Nanobody mutants against a Cyclophyllidea dynein light chain

Target, dynein light chain from Cyclophyllidea: MMNQRSAYVSDMEPTPRVFMVEKTDFRGKQRSRVMDDIRKCIIDHQSEDGDSQRDLAHDLKEMMDEHYGRYWHVIVGTDYSAFMSYCPGSYIQASYGDLVVLLFRLG

Starting nanobody, numbered sequentially along the chain: DVQLVESGGGSVQAGGSLRLSCAASGRSVSSLVMAWFRQAPGKEREFVVAIRQEFGKTSYADSVKGRFTISVDNAKDTVYLQMNSLKPEDTAVYYCAASKFWTVRPESYDYWGLGTQVTVSS

Predicted starting complex, target first:
Amino acid sequence: MMNQRSAYVSDMEPTPRVFMVEKTDFRGKQRSRVMDDIRKCIIDHQSEDGDSQRDLAHDLKEMMDEHYGRYWHVIVGTDYSAFMSYCPGSYIQASYGDLVVLLFRLG
Amino acid sequence: DVQLVESGGGSVQAGGSLRLSCAASGRSVSSLVMAWFRQAPGKEREFVVAIRQEFGKTSYADSVKGRFTISVDNAKDTVYLQMNSLKPEDTAVYYCAASKFWTVRPESYDYWGLGTQVTVSS
Repeated sequence: MMNQRSAYVSDMEPTPRVFMVEKTDFRGKQRSRVMDDIRKCIIDHQSEDGDSQRDLAHDLKEMMDEHYGRYWHVIVGTDYSAFMSYCPGSYIQASYGDLVVLLFRLG
Repeated sequence: DVQLVESGGGSVQAGGSLRLSCAASGRSVSSLVMAWFRQAPGKEREFVVAIRQEFGKTSYADSVKGRFTISVDNAKDTVYLQMNSLKPEDTAVYYCAASKFWTVRPESYDYWGLGTQVTVSS
């Protein structure tokens, strides 16, 4: 009956989409800051005309390079698997509805 | 730094057309999000349209879809807003704006022109 988005919204009023951090090795105040920065960037790319996932990936990468060190990589999509190495404190995976963003740094 | 100069505003009867221009200097328009906003007296500044040529991305406010068209002349670093089927409610000061990042929120735009008045009479 409740065939909605995942368990994140199971006990809420019909809320269309939720931002969630699925996995990260950011900690403390930097974790909170990066979560907010990513959330804002994703929401800005959610227009009525749809969005370009490539444009979102570009802006997430540029924002992370500017504020959290250089050489970030970004994957954006709804249906993928990924596995990679990354520097300590340089990994975050988040979702917004069906959209999944994966950000990590190698260098 | 980026400087933006609007032109092409004026008065027109309802149903008419106008074309606004925004000349940019200091940075190529192809590397920016270029946008138009408008502000009617007593109202907050409102999103009209944005374009990011780099990714072929354009987004229009619902109120102007099908009537307004944004275009870019990269050789002149100039952005145009073709406004057709104008209505009295389109009356406003129109502002050109630019940002490094895609956004529809006016407070997130880094560069602004001084604006050009558009007046649409019944």

All structures and binding effects here are computed, not measured, and may be mistaken.

Mutant 1. R52Y underperformed the starting design in silico. Binder R52, in CDR2, had formed salt bridges with target D55 and D59, and with tyrosine there the complex could not be modelled reliably. A neutral ring probably could not replace a positive charge between those carboxylates.

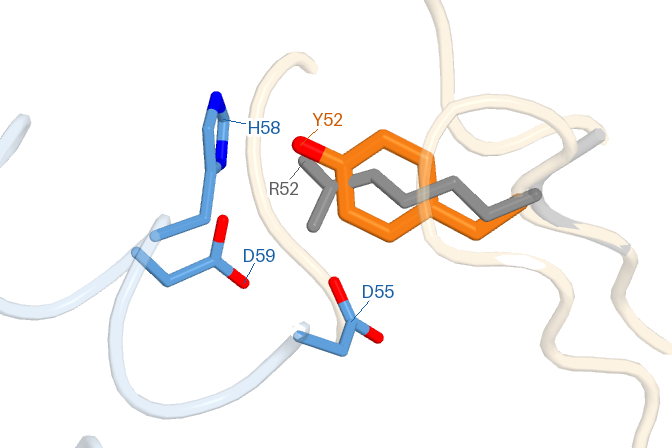
R52Y overlaid on the earlier pose near target D55, H58 and D59, with the old side chain gray, the new one orange and target residues blue. In every panel, a dashed line is a polar contact in that particular model; the text goes by what most predictions agree on, which may be fewer bonds.

Mutant 2. With R52Y+W102D, predicted binding was far weaker than for the starting design. Besides removing the arginine, this replaced the CDR3 tryptophan that lay against target H45 and made a backbone hydrogen bond to target D59. No dependable pose emerged. Aspartate likely added to the damage by bringing a small, negative side chain to an acidic surface.

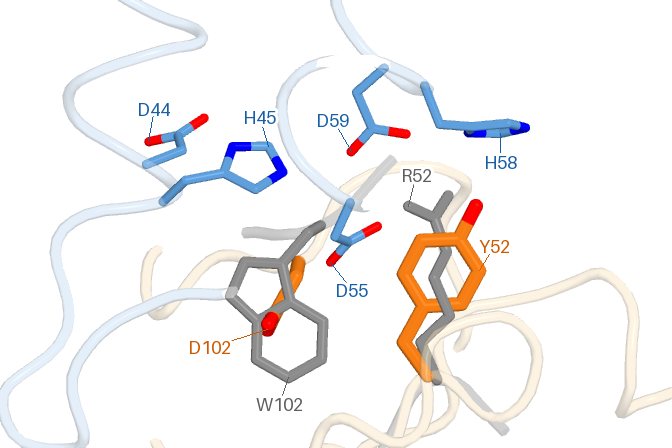
R52Y+W102D overlaid on the earlier pose, with target D44, H45, D55, H58 and D59.

Mutant 3. K57R+S59A outperformed the starting design in silico and became the best design so far. In CDR2, R57 kept the lysine's salt bridge to target D55, adding a hydrogen bond to target H45 and contact with target S52. Binder S59 had only grazed target S47 and D49, and alanine made no lasting contact. Binder R52 also gained a hydrogen bond to target H58. Arginine's broader hydrogen-bonding group was a plausible source of the gain, though neither mutation was tested alone.

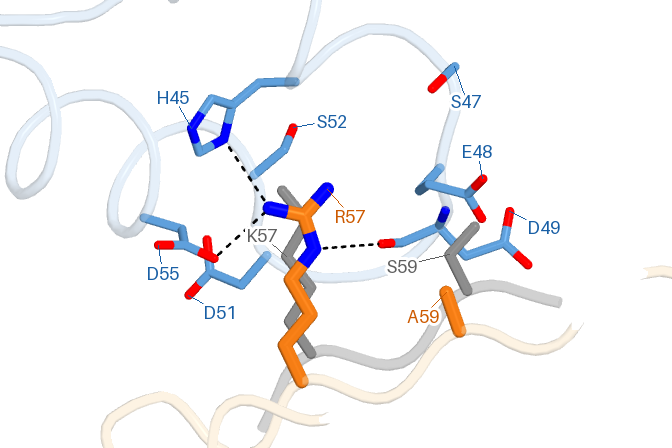
K57R+S59A with target H45, S47, D49, S52 and D55.

Mutant 4. The modelled interaction got much weaker with F101I+R105Y. In CDR3, F101 had rested against target D59, E62 and M63, while R105 paired with target D44. The mutant gave up both a broad ring and a charge pair, and its placement was uncertain.

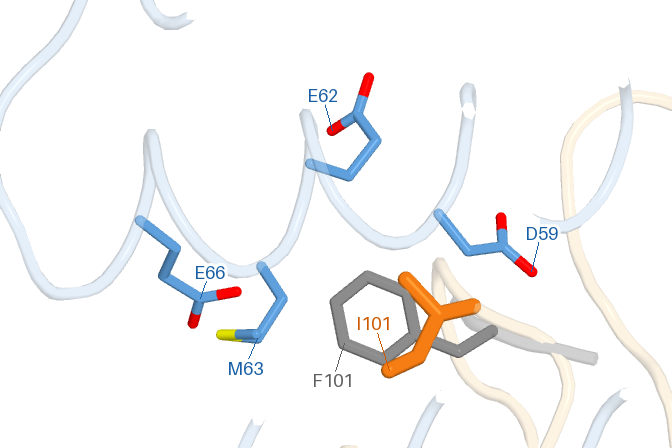
F101I with target D59, E62, M63 and E66.

Mutant 5. R57M fell far below the best design so far in silico, leaving no trustworthy pose. Methionine is long and flexible but cannot reproduce the salt bridge to target D55 or arginine's hydrogen bonding, which suggested that reach alone was insufficient here.

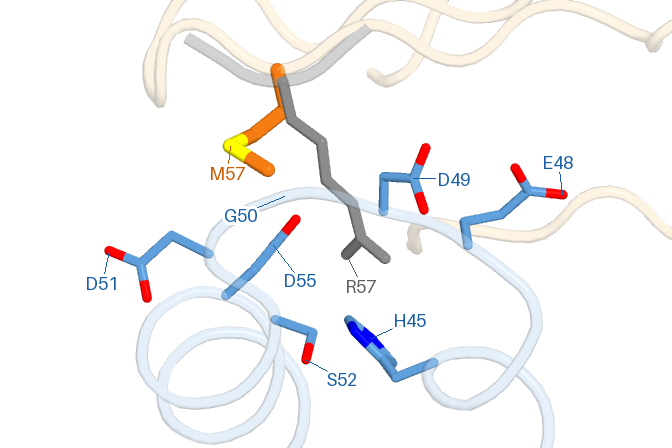
R57M overlaid on the earlier pose, with target H45, G50, S52 and D55.

Mutant 6. F101Y+R105N made predicted binding much weaker. Tyrosine preserved the ring that had met target D59, E62 and M63, but neutral asparagine could not keep the salt bridge to target D44. That loss was a reasonable suspect, although the model was too uncertain to separate the mutations.

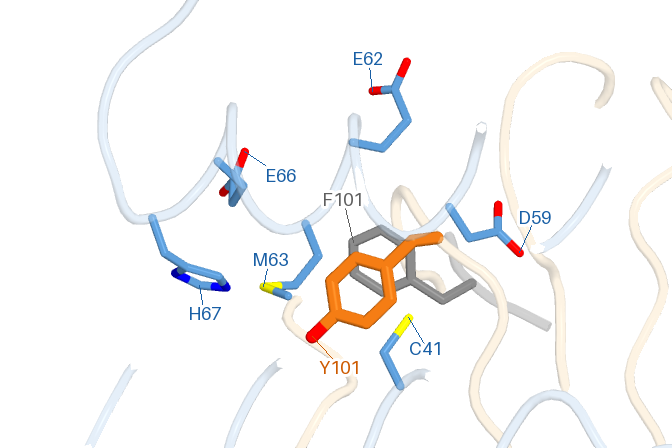
F101Y with target D59, E62, M63 and E66.

Mutant 7. T103L+R105F underperformed badly in silico. Both original CDR3 residues had met target D44, the threonine by close contact and the arginine by charge. Two hydrophobic replacements probably left that carboxylate poorly partnered, and no reliable pose was found.

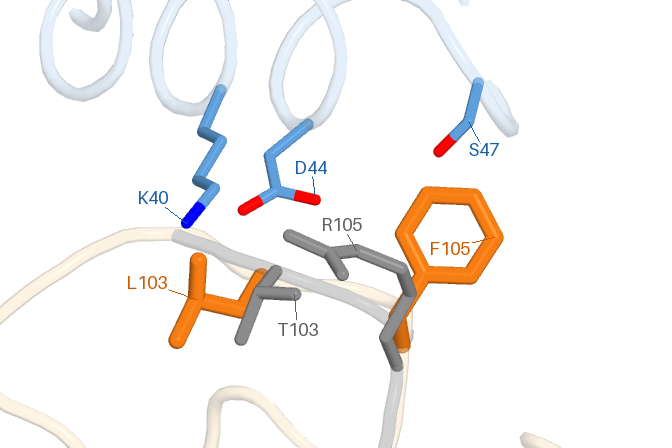
T103L+R105F with target K40, D44 and S47.

Mutant 8. Predicted binding was essentially unchanged by F55L+T103S, which was not kept. In CDR2, F55 had lain against target R54, D55 and H58. Leucine kept the last two contacts and made a backbone hydrogen bond to R54, while S103 touched and hydrogen-bonded to target D44. Binder R57, V104 and R105 gained contacts, but binder R52 lost its bond to target H58. Position 55 apparently did not require a ring.

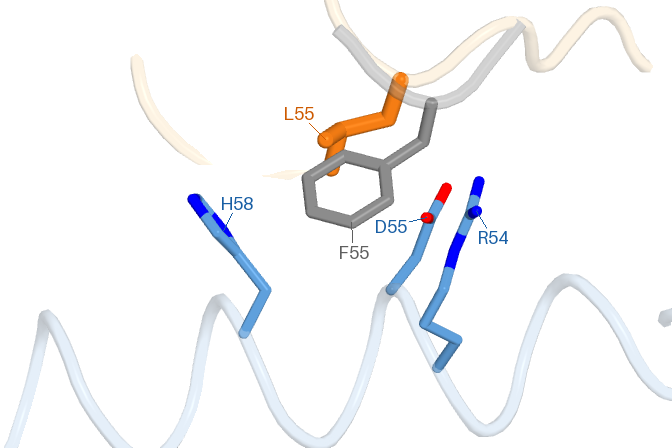
F55L with target R54, D55 and H58.

Mutant 9. A59G+T103K weakened the modelled interaction. Binder A59 had no persistent contact, whereas T103 had sat against target D44. Lysine might seem suited to that aspartate, yet the mutant could not be placed with confidence. Its length may have fitted poorly, or glycine may have loosened CDR2.

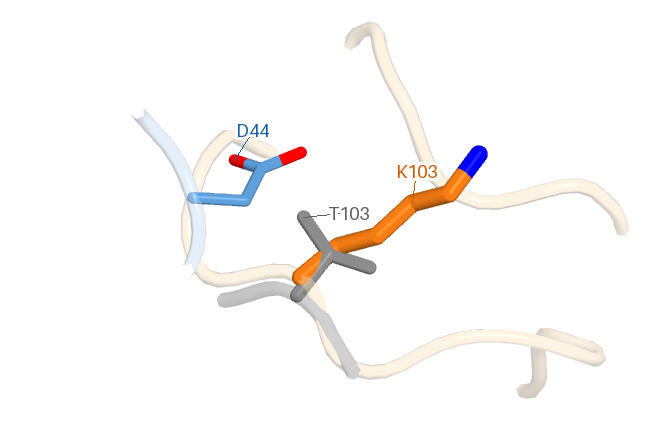
T103K with target D44.

Mutant 10. For R57N, predicted binding was far weaker, and the pose was unreliable. Asparagine can donate hydrogen bonds, but it is short and neutral beside the arginine that had spanned target H45, S52 and D55. Together with R57M, this pointed to a need for positive charge at position 57.

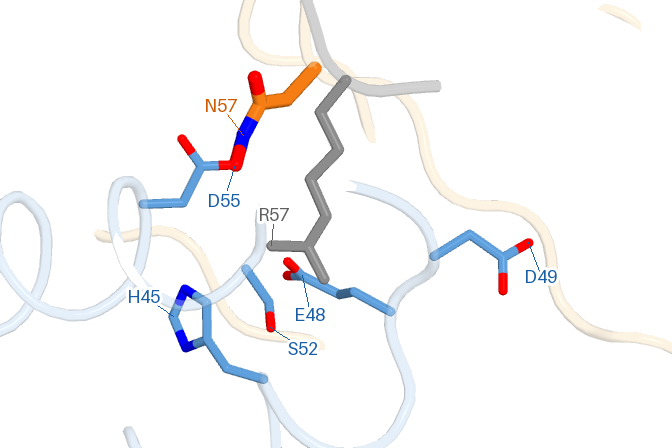
R57N with target H45, S52 and D55.

Mutant 11. The modelled interaction got stronger with F55M+V104T, which became the best design so far. M55 kept the ring's contacts with target D55 and H58, though not R54, and CDR3 position 104 had no steady contact before or after. Binder Y60 gained a backbone hydrogen bond to target D49. However, binder R52 lost its bond to target H58, and binder D62 came near the like charge of target E48. These mixed changes did not clearly explain the gain.

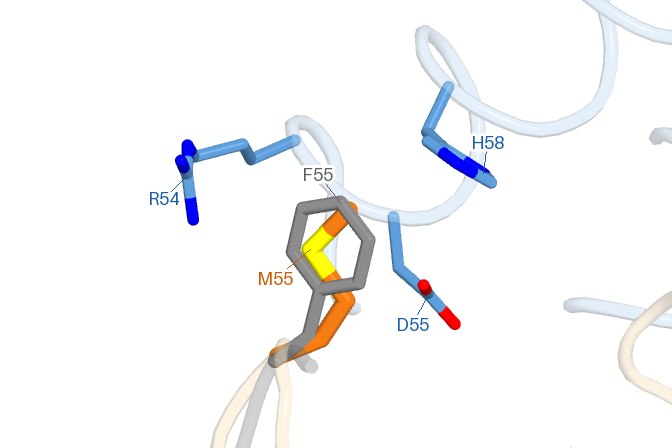
F55M with target R54, D55 and H58.

Mutant 12. F101V+W102T sharply underperformed the best design so far in silico. The two rings had covered target H45, D59, E62 and M63. Small, branched side chains presumably could not fill that space, and the complex no longer modelled convincingly.

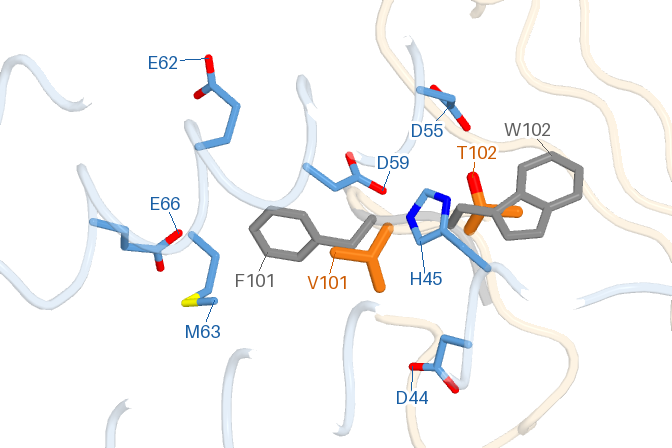
F101V+W102T overlaid on the earlier pose, with target H45, D59, E62 and M63.

Mutant 13. S28T left predicted binding about level and was not carried forward. Neither serine nor threonine at this CDR1 position held a contact with the target, so the extra methyl group had little to act on.

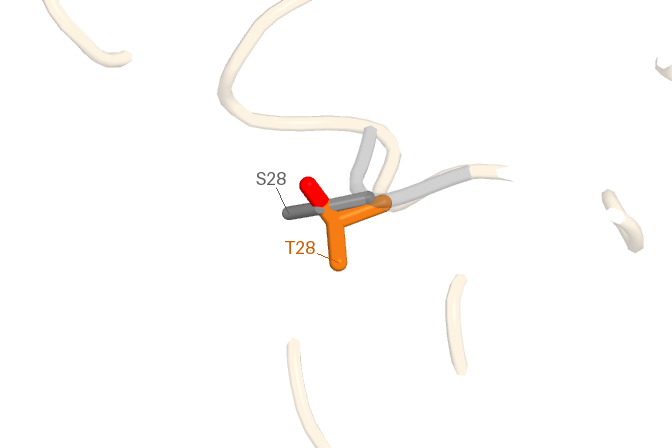
S28T, with no target residue close enough to be drawn.

Mutant 14. With S31D+D110Q, the modelled interaction became much weaker. CDR1 position 31 stayed out of steady contact, while Q110 in CDR3 newly touched target E66, and the pose shifted. Binder R52 lost its contact and salt bridge with target D55, R57 moved its hydrogen bond from the backbone of target H45 to that of D44, and R105 met target K40. Mutations outside the original contacts thus appeared able to disturb central ones.

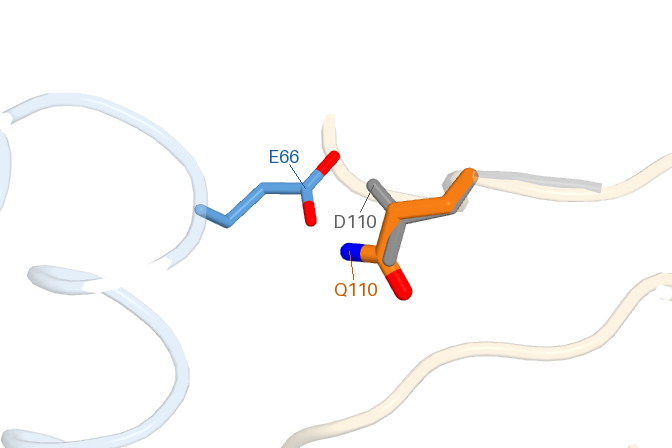
D110Q with target E66, the old binder overlaid on the new pose.

Mutant 15. Y109L strengthened predicted binding and took over as the best design so far. Neither side chain at this CDR3 position made lasting contact with the target. Nearby, binder T104 gained hydrogen bonds to the backbones of target D44 and Q46, and R105 settled against target I43. The effect was probably indirect, with leucine letting the loop seat more closely.

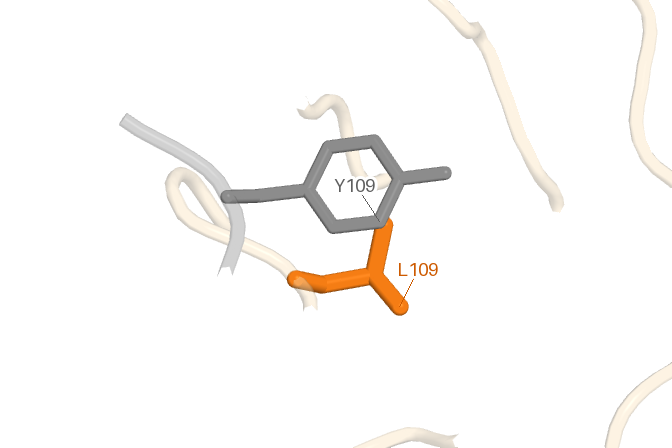
Y109L, with no target residue near enough to be shown.

Mutant 16. E54A+P106A outperformed the best design so far in silico and replaced it. Binder E54, in CDR2, had only brushed target H58, P106 in CDR3 had no steady contact, and neither alanine acquired one. The contacts did not explain the gain. Removing a negative charge near an acidic target, or freeing the backbone from proline, may have helped.

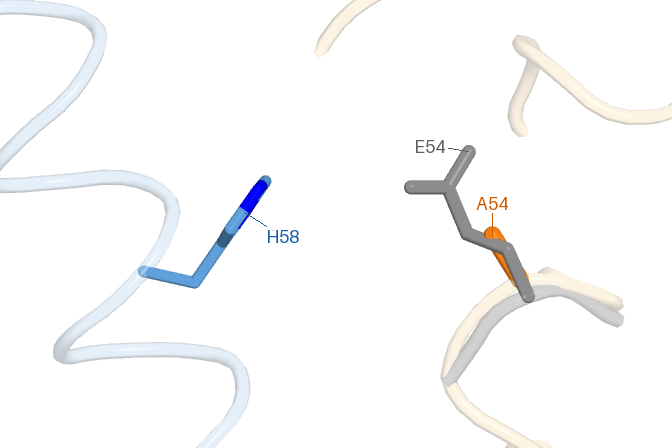
E54A with target H58.

Mutant 17. Predicted binding dropped steeply with A59E+R105H, and no credible pose remained. Binder A59 had lightly touched target S47, D49 and G50, so glutamate risked repulsion from that acidic loop. Histidine, shorter and mostly neutral, was unlikely to preserve R105's salt bridge to target D44 and contact with I43. Either mutation could have contributed.

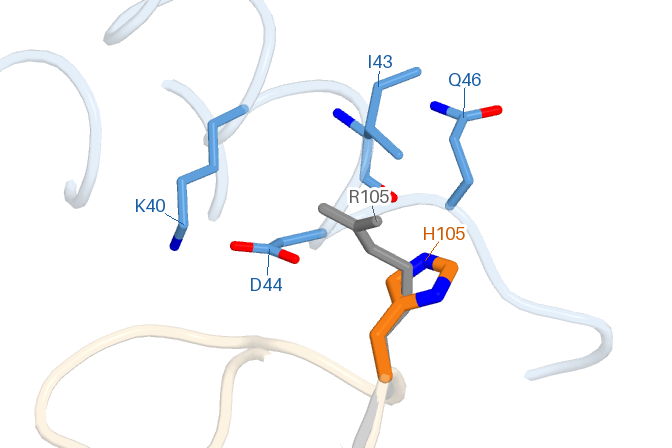
R105H overlaid on the earlier pose, with target K40, I43, D44 and Q46.

Mutant 18. M55F+F101Y underperformed in silico. M55 had by now reached target R54 as well as D55 and H58, and phenylalanine kept only the latter two. Y101 retained the contacts with target D59, E62 and M63 and added a hydrogen bond to E66. However, binder R57 lost its bond to the target G50 backbone and its close packing with D55, and binder D62 lost a backbone hydrogen bond to target E48. The new bond apparently did not offset these losses.

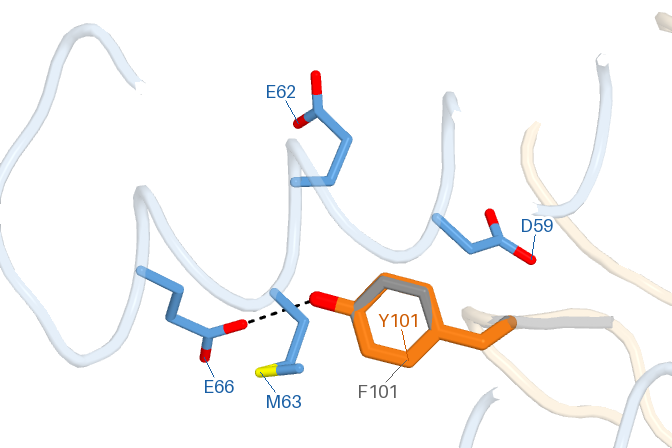
F101Y with target D59, E62, M63 and E66.

Mutant 19. F101L+T103I gave a much weaker modelled interaction. L101 touched target D59 but no longer E62 or M63. Isoleucine, lacking threonine's hydroxyl, lost the hydrogen bond to target D44 and scarcely reached it. Binder D62, T104 and R105 also lost contacts with target E48, Q46 and I43, respectively, suggesting a wider loosening.

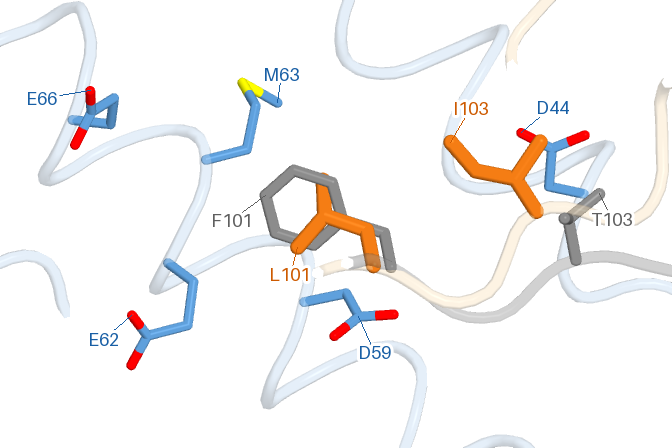
F101L+T103I with target D44, D59, E62, M63 and E66.

The best design overall was mutant 16, carrying E54A+F55M+K57R+S59A+V104T+P106A+Y109L. It far outperformed the start in silico, and its interface was modelled with confidence.

Final sequence: DVQLVESGGGSVQAGGSLRLSCAASGRSVSSLVMAWFRQAPGKEREFVVAIRQAMGRTAYADSVKGRFTISVDNAKDTVYLQMNSLKPEDTAVYYCAASKFWTTRAESLDYWGLGTQVTVSS

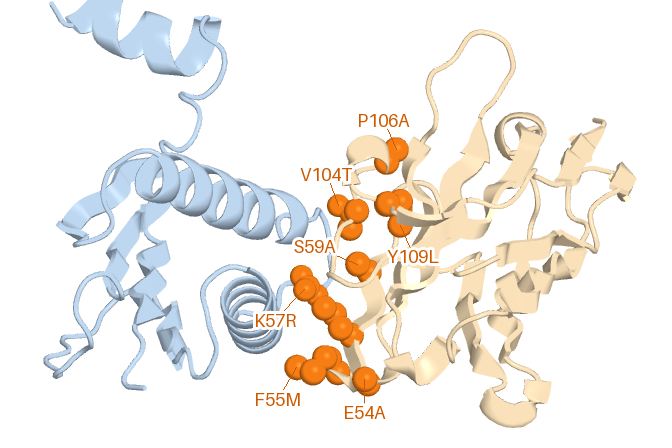
The final complex, with the target pale blue, the binder pale orange and side chains that differ from the start as orange spheres.

The predictions favored a binder that met this acidic surface with well-placed positive charges: R52 at target D55 and D59, R57 at D55 and H45, and R105 at D44. Single mutations supported the first two, while R105 was only replaced alongside other mutations. In the final model, binder K100 and framework K65 added salt bridges to target E66 and D49.

Among those charges, the models favored aromatic bulk, with F101 against target D59, E62 and M63 and W102 against H45. Position 55 accepted several hydrophobic side chains beside target D55 and H58, with methionine in the best design. A small hydroxyl side chain at 103 suited target D44, and binder T104 and S108 added hydrogen bonds to the target Q46 backbone and D44. Leucine at 109 and the alanine pair at 54 and 106 were favored without direct contact. The predictions argued against combinations that neutralized the interface arginines, shrank the CDR3 rings, enlarged position 103 or added negative charge near the target's carboxylates.